A nanobody against a DUF2513 protein, side chain by side chain

The surface our binder covers lies near the C-terminal end of the target, where two helical stretches and the loop between them display a mixture of hydrophobic and uncharged polar side chains. The target is a DUF2513 domain-containing protein from Bacillaceae, possibly just one domain of it, and the binder is a nanobody of 116 residues. Every structure and change in binding here is a computational prediction, not an observation.

The target sequence is: MKLNQDCVRDLLLELEEKLTINDYFLLPHFNNLDTVSKHGFDDTFYSFKKLVEANYLNGSCKYGSNELINLSIDSISWDGHQFLDTIRDNVIWSKTKTAASSLSSVSISIMSALATSYLKQQFGL

The starting nanobody is: EVQLVESGGGLVQAGGSLRLFCAASGFTFRSLYDAWLRQAPGKRREWVALILSSGTTYYADSVKDRFTISRDNAKNTVSLQMNSLKPEDTAIYFCARRGIDGETLWGQGTQVTVSS

The predicted pose of the binder on its target:
């Protein structure tokens, strides 16, 4: 399944807005995300799993009888916040997606590295 | 005037090795990344290896631990060392360069054929 890059960014932005220090999302909250309405459950859940694997989200999921029965999203990690801050700017994000378009299906780590490179060049570093 | 030219392709038996080279001509090199991609008959082009301006490297899972991308700034070349070759590695291999200025350059491709 291919990673939907815009879904990844949309999910992080929505979680930053809606997660609070005393709460975390469970499966019903996840299903009601605007990101799910826009991109569909499958893309959003795949994005969630890949963000957890990359250590950008703190969360987990639980299966029973070969189907998803629960998930939790506790927080965006420190690395996840840094990634989000790098891609929050629409110009940086557009350039990062365009740079990656010559490559098939790149990982979140590659997207992060490309975005960081553009940010550094913006400041002459 | 900038050209990318691949070389080093050919026929090799399974388990063998090849080294591909990509030479850039025409100007001083400033890239965001250099990459190797491949296209097998009847399949979509897929990325194989990537090297950033920082020197950080990435590999597709199918070639990890078998292929190594390298860059030689003095010679203005990028190379791909391919070890433990398999018949499924048979493809046309392309080098690509994404410039800081937003331009992507492509080579013409070099054929790699791995016989069983």
């Amino acid at each position: 399944m291919k990673l939907n890059q815009d879904c990844v960014r949309d999910l992080l932005l929505e979680l930053e807005e809606k997660l609070t220090i005393n709460d975390y999302f469970l499966l019903p909250h996840f299903n009601n995300l605007d990101t799910v309405s826009k991109h569909g459950f499958d893309d959003t859940f795949y994005s969630f799993k890949k963000l957890v694997e990359a250590n950008y989200l703190n969360g987990s999921c639980k299966y029973g009888s070969n189907e998803l029965i629960n998930l939790s999203i506790d927080s965006i990690s420190w690395d996840g916040h840094q990634f989000l801050d790098t891609i929050r700017d629409n110009v940086i994000w557009s350039k990062t997606k365009t740079a990656a378009s010559s490559l098939s299906s790149v990982s979140i780590s590659i997207m992060s590295a490309l975005a960081t490179s553009y940010l550094k060049q913006q400041f002459g570093l | 005037e900038v050209q990318l030219v691949e070389s080093g392709g050919g026929l090799v038996q399974a388990g063998g090795s090849l080294r591909l080279f990509c030479a850039a001509s025409g100007f001083t090199f400033r890239s965001l990344y250099d990459a190797w991609l491949r296209q097998a008959p009847g399949k979509r082009r897929e990325w194989v290896a990537l090297i950033l301006s920082s020197g950080t490297t990435y590999y597709a899972d199918s070639v990890k631990d078998r292929f190594t991308i390298s860059r030689d700034n003095a010679k203005n070349t990028v190379s791909l060392q391919m070890n433990s070759l398999k018949p499924e590695d048979t493809a046309i291999y392309f080098c690509a360069r994404r410039g800081i200025d937003g331009e992507t350059l492509w080579g013409q491709g070099t054929q790699v054929t791995v016989s069983s």

Numbering runs sequentially along each chain, without any antibody scheme. Each mutant is compared with the parent sequence, meaning the best design up to that point.

We begin in the nanobody's CDR2, with phenylalanine in place of Tyr58. This is predicted to destabilize the complex greatly. Tyr58 rests against the target's Ile110 and Ala113, and the mutant cannot be placed on the target with confidence. Phenylalanine keeps the ring and lacks only the hydroxyl, which has no hydrogen bond to the target in the model, so the contacts do not explain so large a loss. Tyrosine stays.

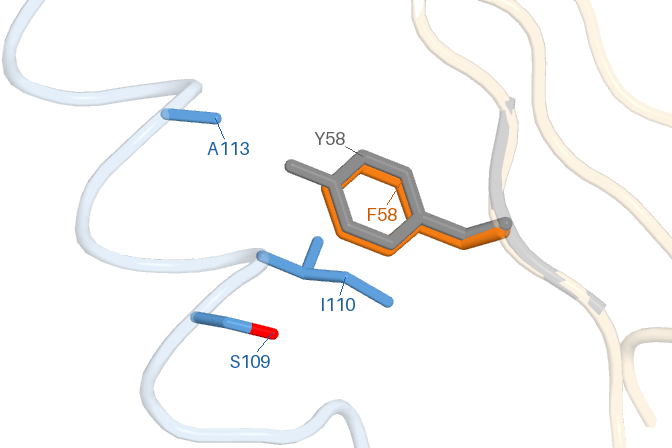
Phenylalanine (orange) in place of Tyr58 (gray), laid onto the parent's pose, with target residues Ser109, Ile110 and Ala113 in blue. Throughout, dashed lines are the polar contacts of just the one model drawn; the discussion ignores those that don't recur across predictions.

In CDR3, the next mutant has tyrosine in place of Arg98, and it comes out far ahead in the prediction. The arginine lies against the target's Thr98 and Ala99. Tyrosine keeps those contacts and adds a hydrogen bond to the backbone of Ala99. These neighbors offer no negative charge to pair with arginine, so a neutral ring with a hydrogen-bonding tip plausibly suits them better. This mutant becomes the parent sequence.

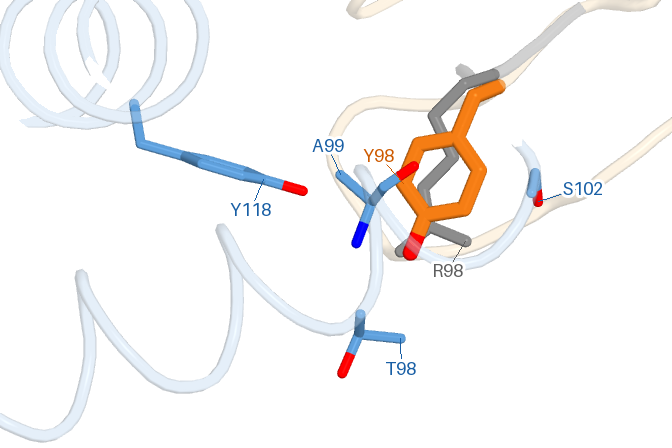
Tyrosine in place of Arg98, with target residues Thr98, Ala99, Ser102 and Tyr118.

With lysine in place of the new Tyr98, computed binding goes down sharply. Where tyrosine had its contacts with the target's Thr98 and Ala99 and its backbone hydrogen bond, the lysine mutant gives no reliable arrangement. Both arginine and lysine trail tyrosine, which suggests that a flexible, positively charged chain is a poor match here, though we cannot separate charge from shape. We keep Tyr98.

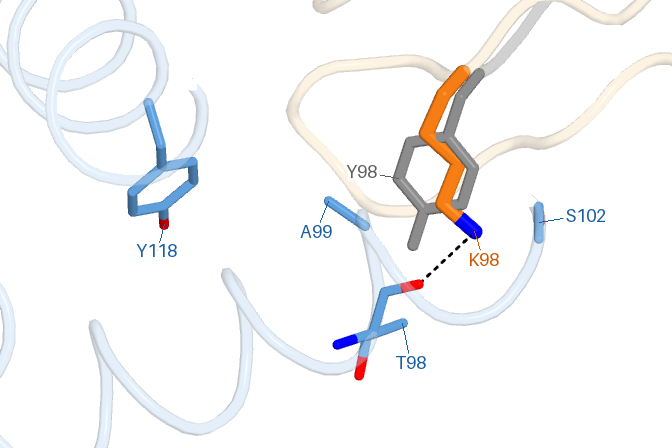
Lysine in place of Tyr98, with target residues Thr98, Ala99, Ser102 and Tyr118.

Now to CDR1, and phenylalanine in place of Leu32. The predicted effect is strongly negative. The leucine sits against Ser117 and Tyr118 on a target helix, whereas the mutant has no trustworthy binding position. Both side chains are hydrophobic, so the likely difficulty is fitting a larger, rigid ring into this space.

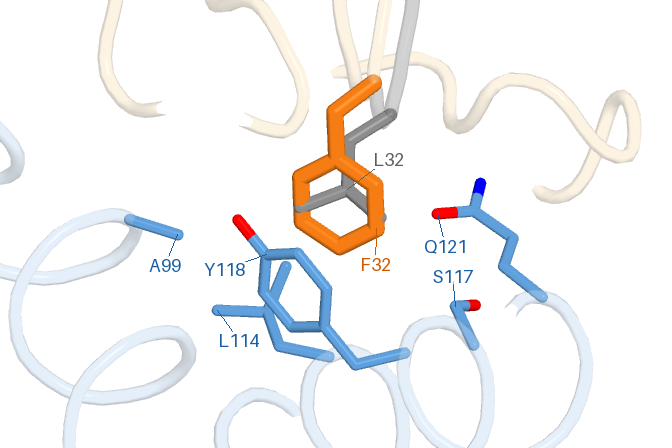
Phenylalanine in place of Leu32, with target residues Ala99, Leu114, Ser117, Tyr118 and Gln121.

Glutamate in place of the same Leu32 is expected to reduce affinity greatly. Again the leucine's fit against the target's Ser117 and Tyr118 gives way to an uncertain pose. Glutamate is close to leucine in size, but its carboxylate would probably have to shed water with no positive partner to compensate. The parent sequence retains leucine.

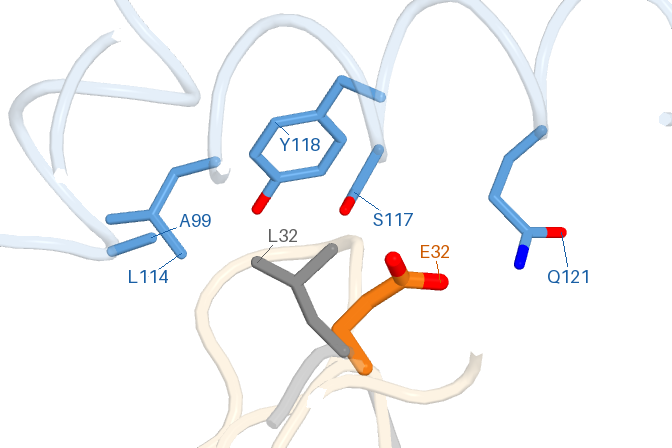
Glutamate in place of Leu32, laid onto the parent's pose, with target residues Ala99, Leu114, Ser117, Tyr118 and Gln121.

One position along, we have threonine in place of Tyr33, a mutant that falls far behind in the prediction. Tyr33 contacts the target's Ala99, Leu103 and Leu114 and forms a hydrogen bond to the Ala99 backbone. With threonine, the model finds no convincing complex. Threonine has a hydroxyl too, but it is presumably too short to reach that backbone or cover the leucines. Tyr33 remains.

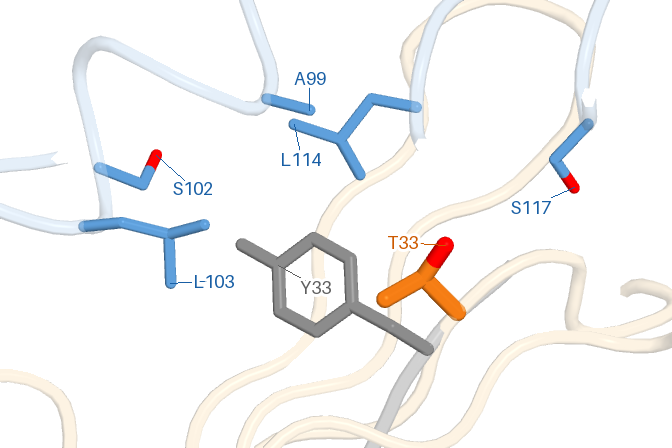
Threonine in place of Tyr33, with target residues Ala99, Ser102, Leu103, Leu114 and Ser117.

Still in CDR1, serine in place of Ala35 is predicted to destabilize the complex. Alanine only grazes Leu103 in the target's loop, and serine does the same, so the contacts offer no explanation. Perhaps a hydroxyl is unwelcome beside that leucine or within the nanobody's own fold. The replacement is dropped.

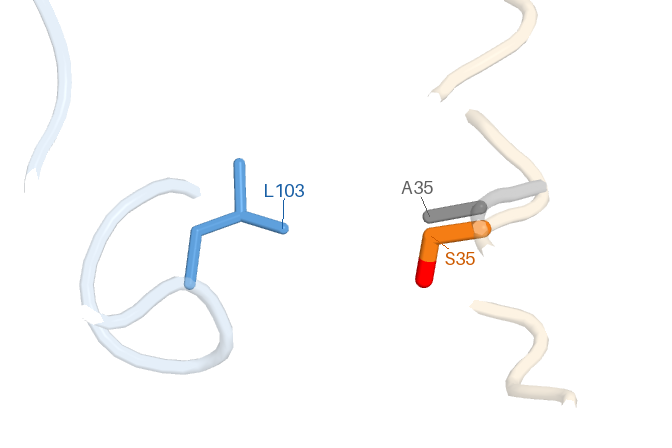
Serine in place of Ala35, with target residue Leu103.

Back in CDR2, histidine in place of Ser53 leaves computed binding about the same. Serine just brushes the target's Gln121, while the larger histidine settles against it, and the nanobody's Leu50 also picks up a contact with the target's Ile110. Notice that added contact need not improve a prediction. The parent sequence keeps its serine.

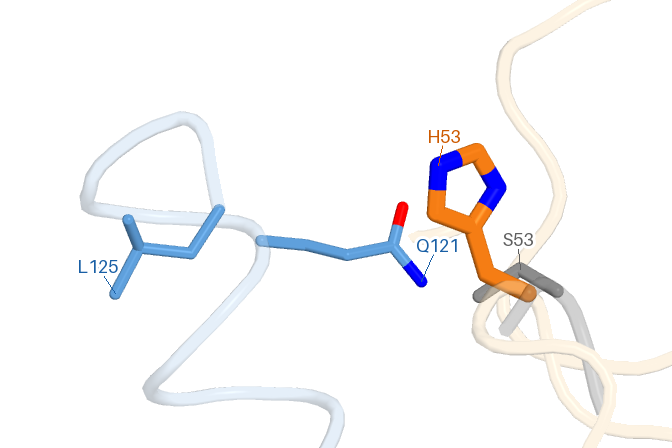
Histidine in place of Ser53, with target residues Gln121 and Leu125.

For proline in place of Ser53, the predicted effect is negative. Serine's faint contact with the target's Gln121 becomes an equally faint one with Ser117 and Gln121, which hardly accounts for a loss. Since the bulkier histidine is tolerated, the cause may lie in the backbone: proline restricts its angles and removes an amide hydrogen, which could disturb CDR2. Serine stays.

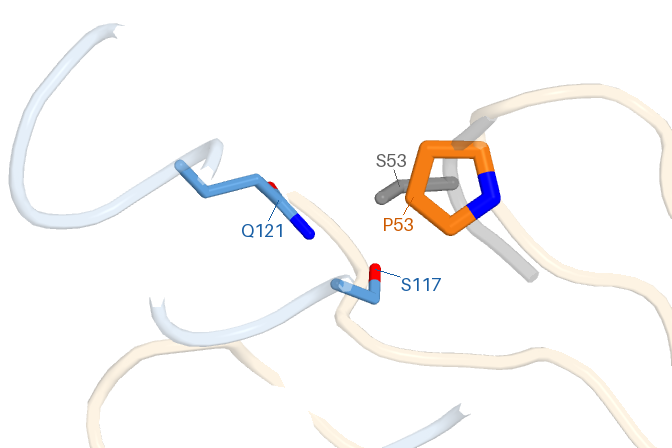
Proline in place of Ser53, with target residues Ser117 and Gln121.

Next door, tyrosine in place of Leu52 sends computed binding steeply down. The leucine lies against the target's Ala113, and with tyrosine the nanobody's position becomes uncertain. An alanine lets a partner approach the helix closely, and a long aromatic side chain may hold the two surfaces apart. We continue with Leu52.

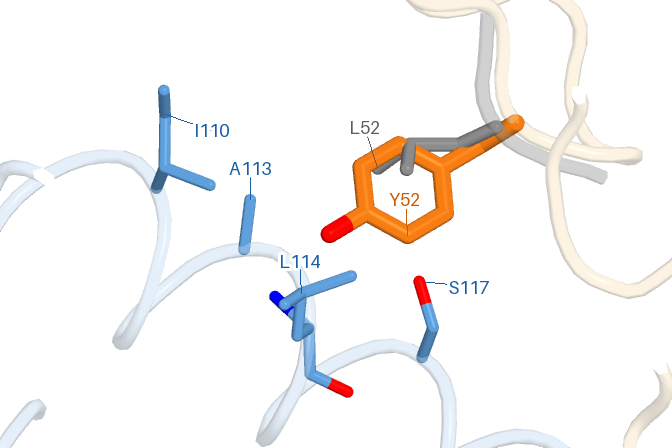
Tyrosine in place of Leu52, laid onto the parent's pose, with target residues Ile110, Ala113, Leu114 and Ser117.

Returning to CDR3, phenylalanine in place of Ile100 is expected to enhance affinity. In the parent sequence, isoleucine meets the target's Tyr118 and Gln121, and the ring extends this to Ser117. Elsewhere, the nanobody's Leu32 gains contact with the target's Leu114, and its Leu50 with Ile110. A broad, flat side chain seems to cover this stretch of helix better, perhaps helping the rest of the interface to settle. The parent sequence now carries both Tyr98 and Phe100.

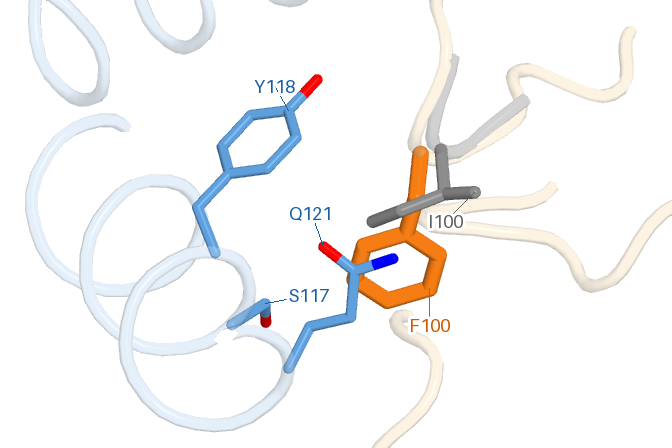
Phenylalanine in place of Ile100, with target residues Ser117, Tyr118 and Gln121.

On that background, valine in place of Leu32 comes out roughly level in the prediction. Leucine now touches the target's Leu114 and Tyr118, and the shorter valine keeps only Tyr118, at no evident cost. Taken with the phenylalanine and glutamate mutants, made on an earlier parent, this suggests that the position wants a modest aliphatic side chain, with some freedom in length. Leucine is retained.

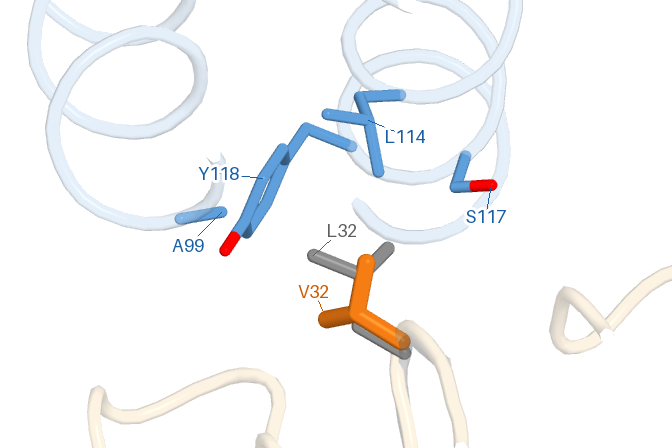
Valine in place of Leu32, with target residues Ala99, Leu114, Ser117 and Tyr118.

Serine in place of Leu50, in CDR2, is predicted to destabilize the complex severely. Leucine bridges the target's Leu103 and Ile110, while serine makes no consistent contact. The nanobody's framework residue Trp47 also loses its hydrogen bond to the backbone of the target's Ser105, and a new contact between binder Leu52 and target Leu114 evidently does not compensate. A small polar group probably leaves a gap in this hydrophobic cluster. Leu50 stays.

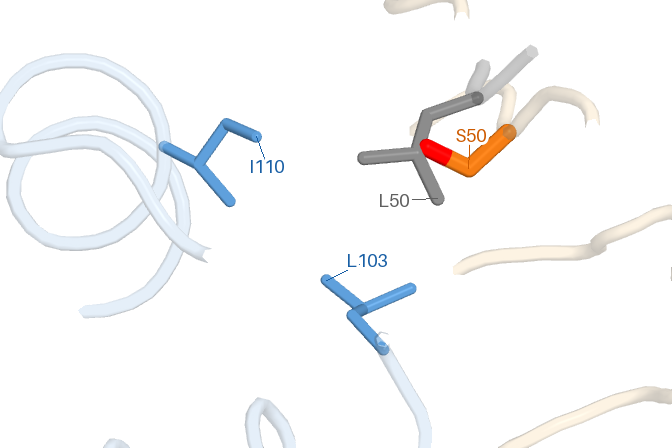
Serine in place of Leu50, with target residues Leu103 and Ile110.

A mutant with leucine in place of Phe100 comes out behind in the prediction. The ring spans the target's Ser117, Tyr118 and Gln121, but leucine reaches only Gln121. In addition, the nanobody's framework Arg44 comes near the target's Lys2, a pairing of like charges also present in the starting design. With isoleucine and leucine both trailing phenylalanine, hydrophobicity alone appears insufficient, and the ring is kept.

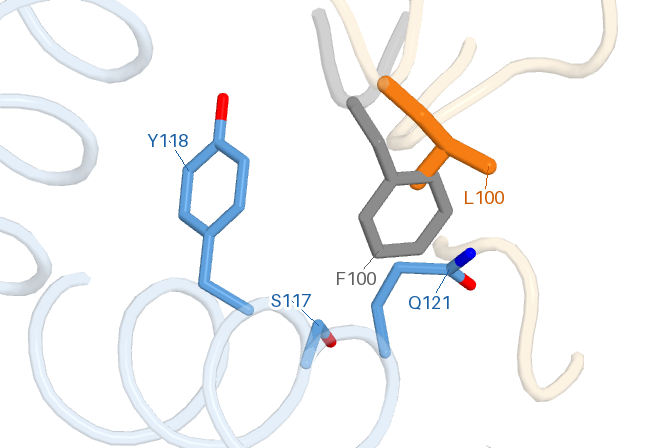
Leucine in place of Phe100, with target residues Ser117, Tyr118 and Gln121.

Serine in place of Phe100 is expected to reduce affinity. Of the ring's contacts along the target helix, only a glancing touch on Gln121 survives. The nanobody's Leu32 trades the target's Leu114 for Gln121, its Leu50 loses Ile110, and its Thr104 gains a hydrogen bond to the target's Ser102. That bond apparently cannot repay the lost packing, and Phe100 stays.

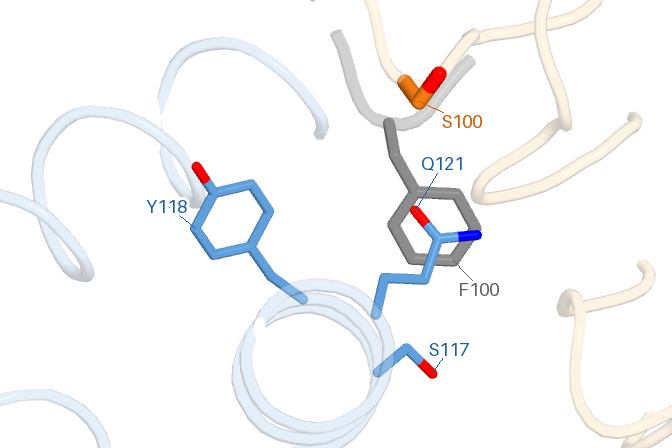
Serine in place of Phe100, with target residues Ser117, Tyr118 and Gln121.

The best design overall therefore has two replacements, both in CDR3: tyrosine in place of Arg98 and phenylalanine in place of Ile100. It comes out far ahead of the start in the prediction, with an interface modelled at moderate confidence.

Its sequence is: EVQLVESGGGLVQAGGSLRLFCAASGFTFRSLYDAWLRQAPGKRREWVALILSSGTTYYADSVKDRFTISRDNAKNTVSLQMNSLKPEDTAIYFCARYGFDGETLWGQGTQVTVSS

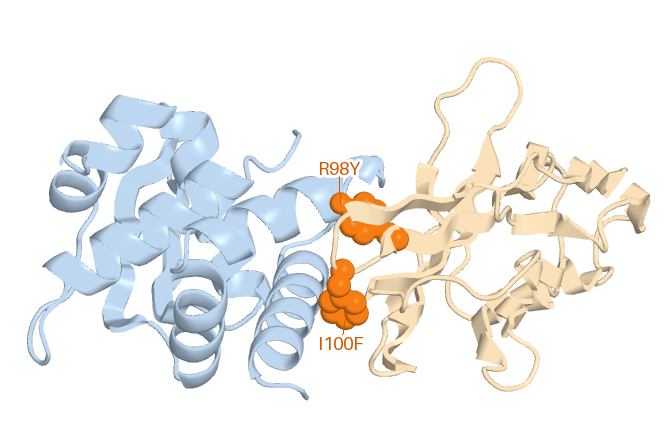
The whole final complex, with the target in pale blue, the nanobody in pale orange and the side chains that differ from the start as orange spheres.

So what does this target want? The predictions favor hydrophobic cover for its Leu103, Ile110, Ala113 and Leu114. The nanobody supplies this with leucines at 50 and 52, tyrosines at 33 and 58, and Trp47, which is never varied here. Tyr33 and Trp47 also form hydrogen bonds to the target backbone, at Ala99 and Ser105 respectively.

In CDR3, the predictions favor aromatic rings: phenylalanine at 100 along the target's Ser117, Tyr118 and Gln121, and tyrosine at 98 against its Ala99 and Ser102. The hydrogen bond first seen with Tyr98 is absent from the final model, so the ring's fit may matter more. Binder position 32 does best with leucine or valine beside the target's Tyr118, while 53 accepts serine or histidine.

The changes to avoid, as far as the predictions go, are charge at binder positions 32 and 98, aromatic bulk at 32 and 52, small polar side chains at 33, 35, 50 and 100, proline at 53, and removal of the hydroxyl from Tyr58. What they favor is a largely uncharged binding face, with compact aliphatic groups where space seems tight and rings where there is a broader surface to cover.